The target is the ribosomal processing cysteine protease Prp from Vagococcus: MIDVAFTHNKQHQIVAFEMSGHAGSGPCGYDIVCAACSALSINTVNSISQLANFDLIVEVDDGYLFATLPEDITKEQLKISQILLSSLLIGLDEIEKEYSQFIQVTKN

The starting design is an 83-residue minibinder: SNGSSEMLELDVEDEDGNSLMVFVQREENGEIWVAVIDSNGKLLLLEEVEDEELKERLDELFDMSEEEAEEAMEELLPEVMAQ

Folding the sequences together gives this model.
């Protein structure tokens, strides 16, 4: 199971996401779903760096990714990050709708 | 079914020159799966390939060099996207 969790603040803004799941041991189709989810997540991290001009605080391990907003971002940087993080959430929700046996998205 | 599988990660361009990332996975049971992601991180396709002729052509990519497989995928891309 690929587990994805988005963390929101009291203003309903996305402040972090966490993704976990090991490729290589799932049923047919699991590994390519893992690859797609990883690619979308990494693209979002990179796009925030390039388009919002700040880096998420990222922790990576085998089968694990965690990313969170740093404290010192401007209102404009926050706005751009919310668009890109929301785009990620939309993409992962669409994968979950079709492949709910492989992925679960939780919104906290 | 389960088991080991092979995955290709290919960087290609569509007819309009847009960069795409294409994953092709070959499962031990003979299933072939495709994912296509655009340069904006949008998932354009994620499904099993059902057409047997297309499956055979995609299977051939695993016997190519990465550069050869990318060129071949660029030619296959319209059929992949049309399924």

The site is largely helical, spanning target residues Tyr30 to Asn43 along with Ile95 and Glu98, and bordered by loop residues Pro27, Cys28, Gly29 and Tyr99. The binder lays a four-stranded sheet across it, gathering several side chains around target Ile32. Structures and changes in binding are all computed, and none has been checked by experiment. Every mutation is in the binder, and each mutant is compared with the parent sequence, meaning the best design so far.

Glu27Asn, in strand 2, sharply decreases predicted affinity. The glutamate rests against target Cys28 and hydrogen-bonds to the backbone of target Gly29, whereas the mutant has no reliable bound structure. Asparagine may be too short to reach that loop.

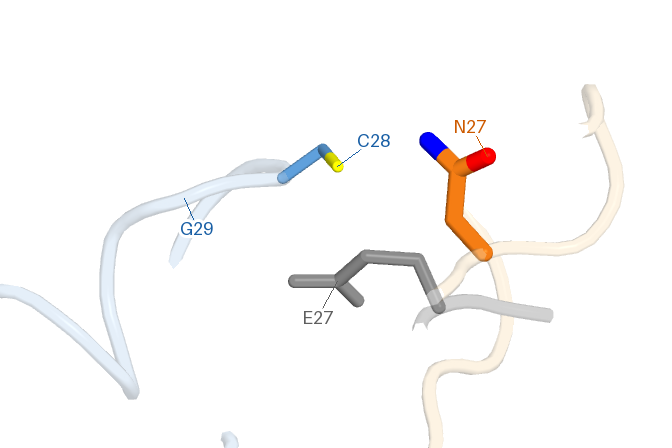
Glu27Asn beside target Cys28 and Gly29, with the old side chain in gray, the new one in orange and target residues in blue. Each close-up shows one of several predicted models, with close polar atoms joined by dashes; only those that persist from model to model count as bonds in the text.

Gln25Arg, on the same strand, sends computed binding far down. Gln25 lies against target Ile32. With the longer, positively charged arginine, the binder cannot be placed with confidence, so there are no new contacts to explain the loss.

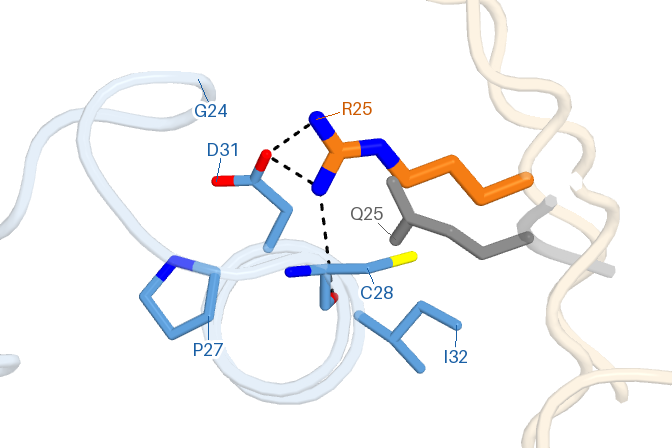
Gln25Arg with target Pro27, Cys28, Asp31 and Ile32.

Glu27Asp underperforms badly in silico, and its binding mode is uncertain. Aspartate keeps the negative charge but is one methylene shorter, which suggests that charge alone cannot preserve the contacts with target Cys28 and Gly29.

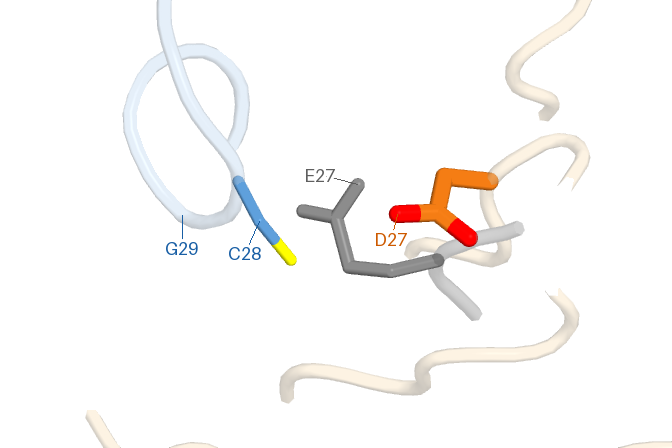
Glu27Asp next to target Cys28 and Gly29.

Met21Leu, also in strand 2, is predicted to boost binding. Both side chains only graze target Ala39, so the contacts do not explain the gain, although the less flexible leucine might steady the sheet. Leu21 enters the parent sequence.

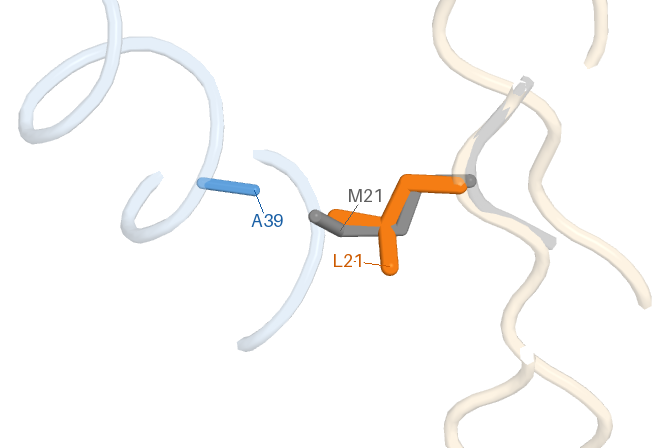
Met21Leu near target Ala39.

With Phe23Leu, in strand 2, predicted affinity decreases. The phenyl ring covers target Ile32, Ala35 and Ala39, on successive turns of a helix, while leucine loses the contact with Ala39. The small alanines probably leave a shallow surface that a broad ring fills better.

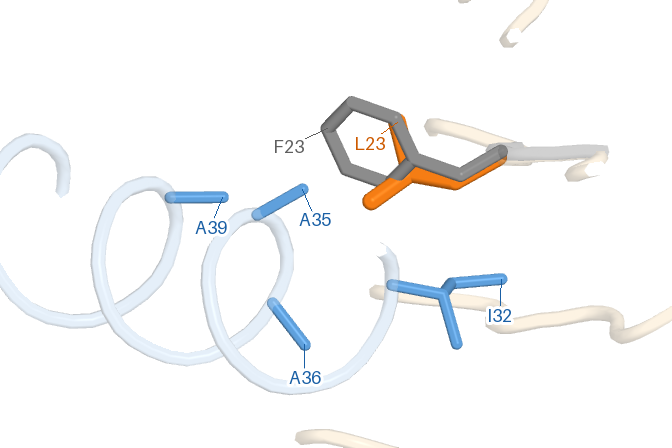
Phe23Leu facing target Ile32, Ala35, Ala36 and Ala39.

Leu45Val, in strand 4, outperforms the parent sequence in silico. Neither residue makes lasting contact with the target, but neighboring binder Leu46 now reaches target Ala36. Beta-branched valine suits strands and may help indirectly by settling this one. Val45 is carried forward with Leu21.

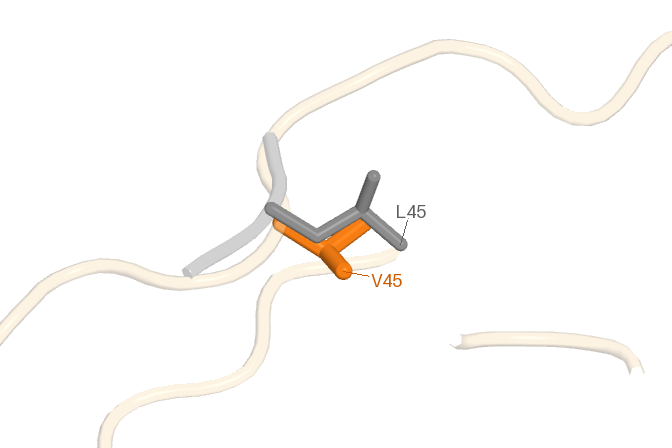
Leu45Val, with no target residue close enough to draw.

Ser1Lys, Phe23Lys, Glu27Asn and Glu31Met together are predicted to diminish binding greatly, and no dependable complex emerges. In the parent sequence, Ser1 has no steady target contact, Phe23 covers the target helix, and Glu27 and Glu31 both meet target Cys28. Lysine is chemically a poor match for the nonpolar helix face, and Glu27Asn has already been damaging alone, but the loss cannot be divided among the mutations.

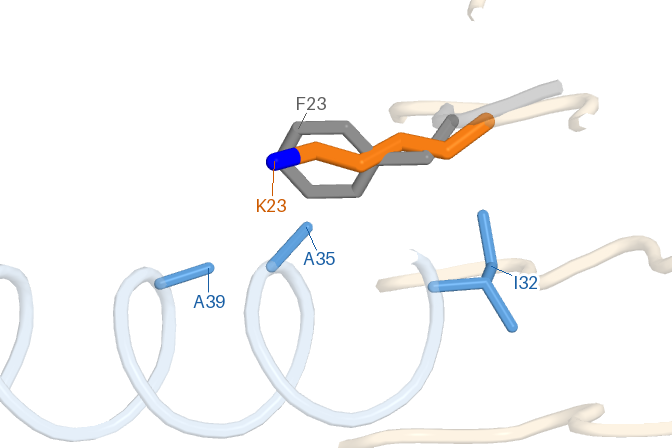
Phe23Lys with target Ile32, Ala35 and Ala39.

Gln25Arg, now in the presence of Leu21 and Val45, leaves computed binding about level. Arginine keeps the contact with target Ile32 and adds packing and a salt bridge with target Asp31. Meanwhile, binder Met7 loses target Ala35, and binder Asn40 loses its backbone hydrogen bond to target Asn43, so gains and losses may cancel. The mutation is not kept, but its two outcomes suggest that the surrounding sequence matters.

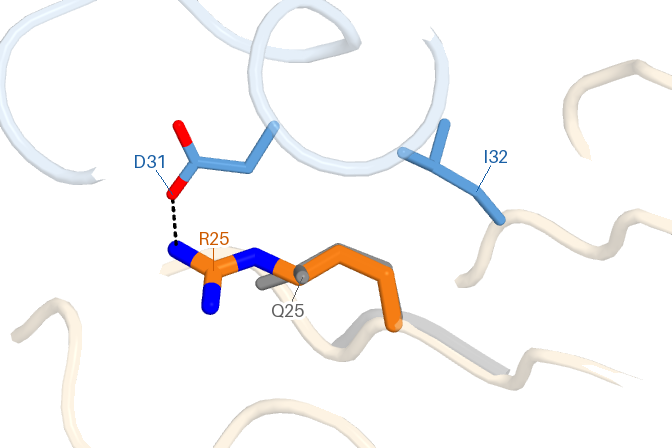
Gln25Arg beside target Asp31 and Ile32.

Glu47Asp, in strand 4, makes little difference to predicted affinity. Glutamate just brushes target Tyr99, while aspartate sits near the like charge of target Glu98. Any repulsion appears to cost little, and Glu47 stays.

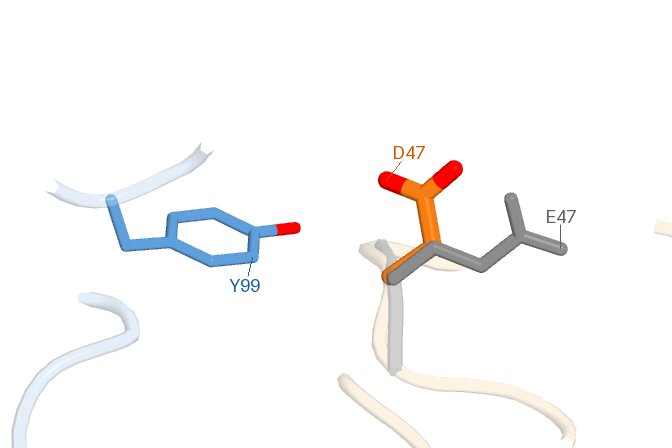
Glu47Asp near target Tyr99.

With Glu27Tyr, computed binding goes down. Tyrosine preserves both the packing against target Cys28 and the hydrogen bond to target Gly29, but other contacts shift. Binder Gln25 trades its packing on target Ile32 for hydrogen bonds to that residue's backbone and to target Asp31, and binder Ile37 replaces Leu46 against target Ala36. The lost packing may outweigh the additions.

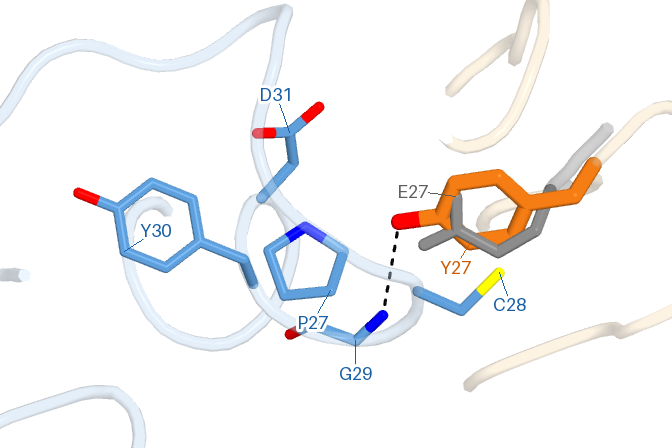
Glu27Tyr alongside target residues Pro27 through Asp31.

Glu27Asn, repeated on the current parent sequence, underperforms by a wide margin in silico. Once more, no trustworthy bound structure remains when glutamate's hold on target Cys28 and Gly29 is removed. Leu21 and Val45 do not make this mutation tolerable.

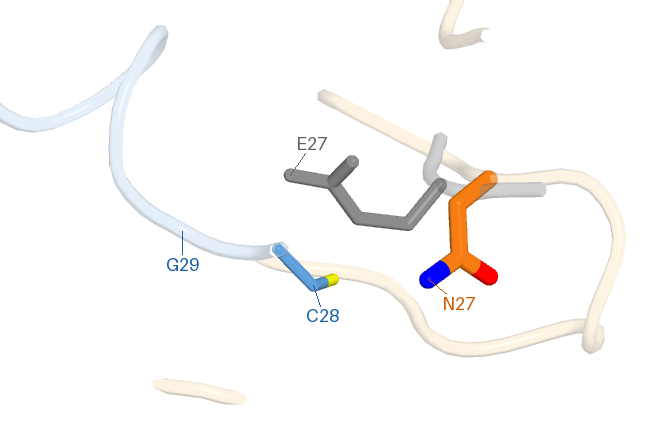
Glu27Asn with target Cys28 and Gly29.

Glu27Trp decreases predicted affinity steeply and leaves the binder's placement unresolved. Size alone is evidently not enough here. The bulky indole may fit poorly against target Cys28, and it has no oxygen to accept a hydrogen bond from the backbone of target Gly29.

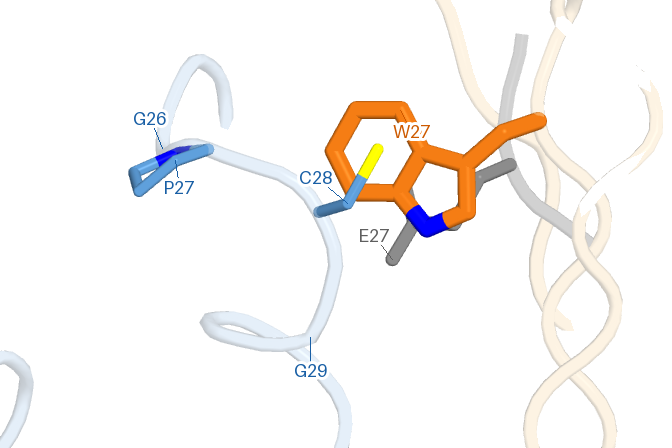
Glu27Trp beside target residues Gly26 through Gly29.

Phe23Tyr is predicted to diminish binding. The ring still meets target Ile32 and Ala35 but loses Ala39, as leucine does, and binder Leu46 parts from target Ala36. The added hydroxyl may displace the ring on this nonpolar surface.

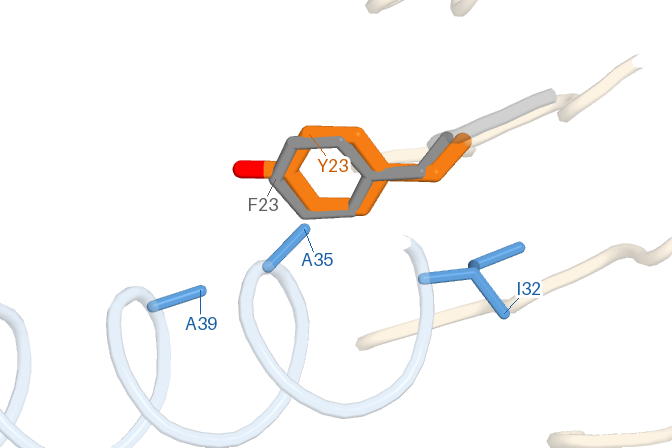
Phe23Tyr facing target Ile32, Ala35 and Ala39.

Glu47Arg performs much like the parent sequence in silico and is not retained. Arginine, like glutamate, only skims target Tyr99, so charge seems unimportant here. Binder Leu46 loses target Ala36 without an evident penalty, which casts doubt on that contact as the reason Val45 helps.

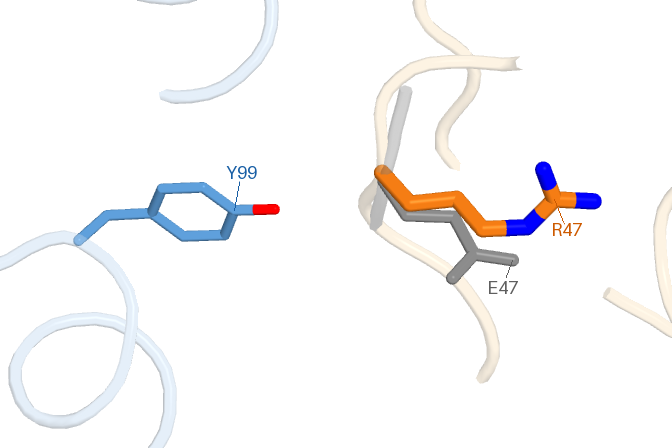
Glu47Arg near target Tyr99.

For Glu27Lys, computed binding goes down drastically, and no credible complex is found. Lysine is long, but it reverses the charge and cannot accept a hydrogen bond, so it probably cannot replace glutamate at target Gly29.

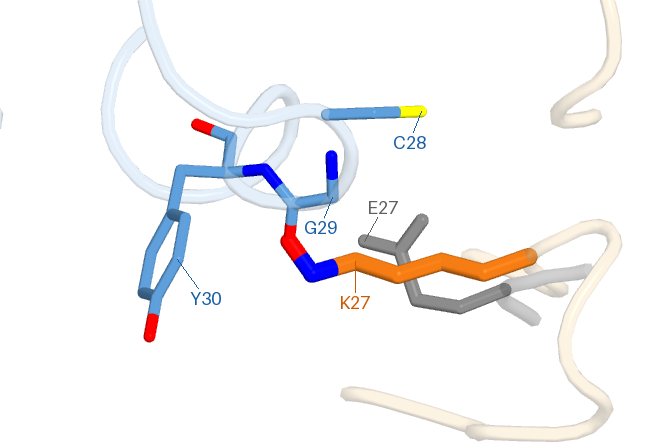
Glu27Lys with target Cys28, Gly29 and Tyr30.

When Gln25Arg, Glu27Tyr, Asp38Ser and Asn40Asp are combined, predicted affinity increases. Arg25 lies against target Asp31 and Ile32 and forms a salt bridge with the aspartate. Tyr27 lies along target Cys28, Gly29 and Asp31, hydrogen-bonding to the Gly29 backbone and to Asp31. Binder position 38 has no steady target contact before or after, position 40 gives up its backbone hydrogen bond to target Asn43, and binder Ile37 gains target Ala36.

Singly on this parent sequence, Arg25 is neutral and Tyr27 unfavorable. They may cooperate around target Asp31, but the mutations at 38 and 40 are not tested separately and could also contribute. All four join the parent sequence.

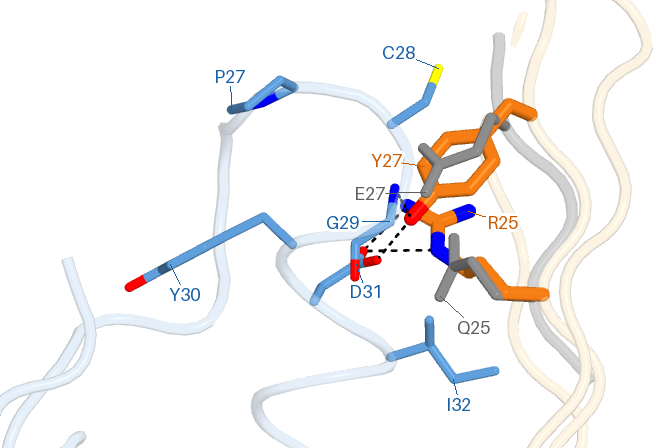
Glu27Tyr and Gln25Arg with target residues Pro27 through Ile32.

Met7Tyr, in strand 1, strongly underperforms in silico. Methionine touches target Asp31, Ile32 and Ala35, whereas tyrosine retains only the alanine. A flexible chain can probably follow the helix surface where a rigid ring cannot.

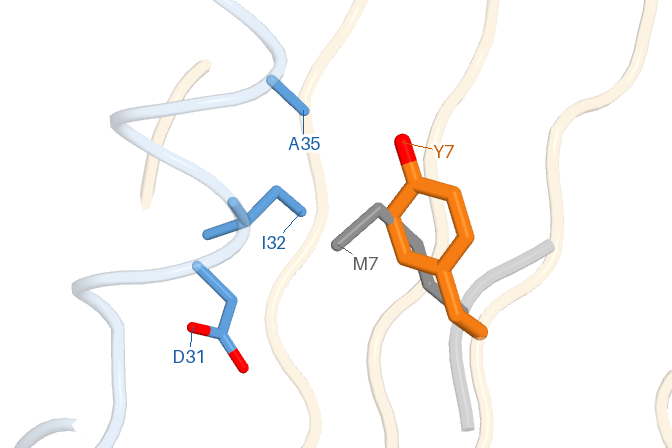
Met7Tyr beside target Asp31, Ile32 and Ala35.

Gly41Ala, in a loop, leaves predicted affinity essentially unchanged. Glycine makes glancing contact with target Leu40 and Asn43, and alanine settles against the latter. The extra packing at this edge brings no evident benefit, so Gly41 remains.

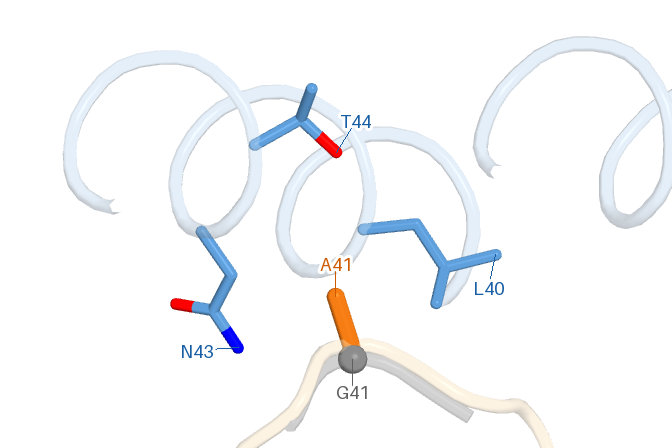
Gly41Ala near target Leu40, Asn43 and Thr44.

The best design overall carries Met21Leu, Gln25Arg, Glu27Tyr, Asp38Ser, Asn40Asp and Leu45Val. It far outperforms the starting design in silico, and its interface is modelled with confidence.

Its sequence is: SNGSSEMLELDVEDEDGNSLLVFVRRYENGEIWVAVISSDGKLLVLEEVEDEELKERLDELFDMSEEEAEEAMEELLPEVMAQ

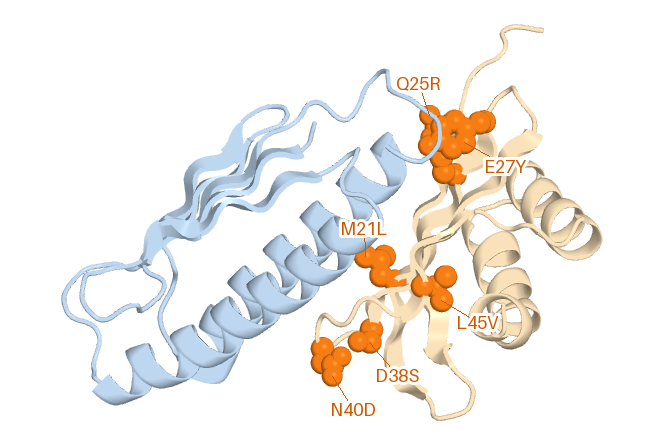
The whole final complex, with the target in pale blue, the binder in pale orange and side chains that differ from the start as orange spheres.

The predictions favor a sheet that presents a nonpolar face around target Ile32. Flexible Met7 suits the surface at target Asp31, Ile32 and Ala35, and the unsubstituted ring of Phe23 extends the coverage to target Ala39. Tyrosine at either position, or leucine at 23, covers less and lowers computed binding. Binder Glu31, Trp33, Ala35, Ile37, Leu43 and Leu46 complete the modelled interface, with Trp33 bridging the target's Cys28 loop and Tyr99, and Leu46 making a backbone hydrogen bond to that tyrosine. None of these is varied alone, so their preferences remain open.

At the polar end of the site, the predictions favor a side chain at binder position 27 that appears to need both reach and an oxygen for the backbone of target Gly29. Glutamate serves, as does tyrosine when accompanied by Arg25, Ser38 and Asp40, where Tyr27 and Arg25 both engage target Asp31. Asparagine, aspartate, tryptophan and lysine are the residues to avoid at 27. Away from the main contacts, binder Leu21 and Val45 improve predicted binding, perhaps by supporting the sheet, while the mutations tried at 41 and 47 make little difference.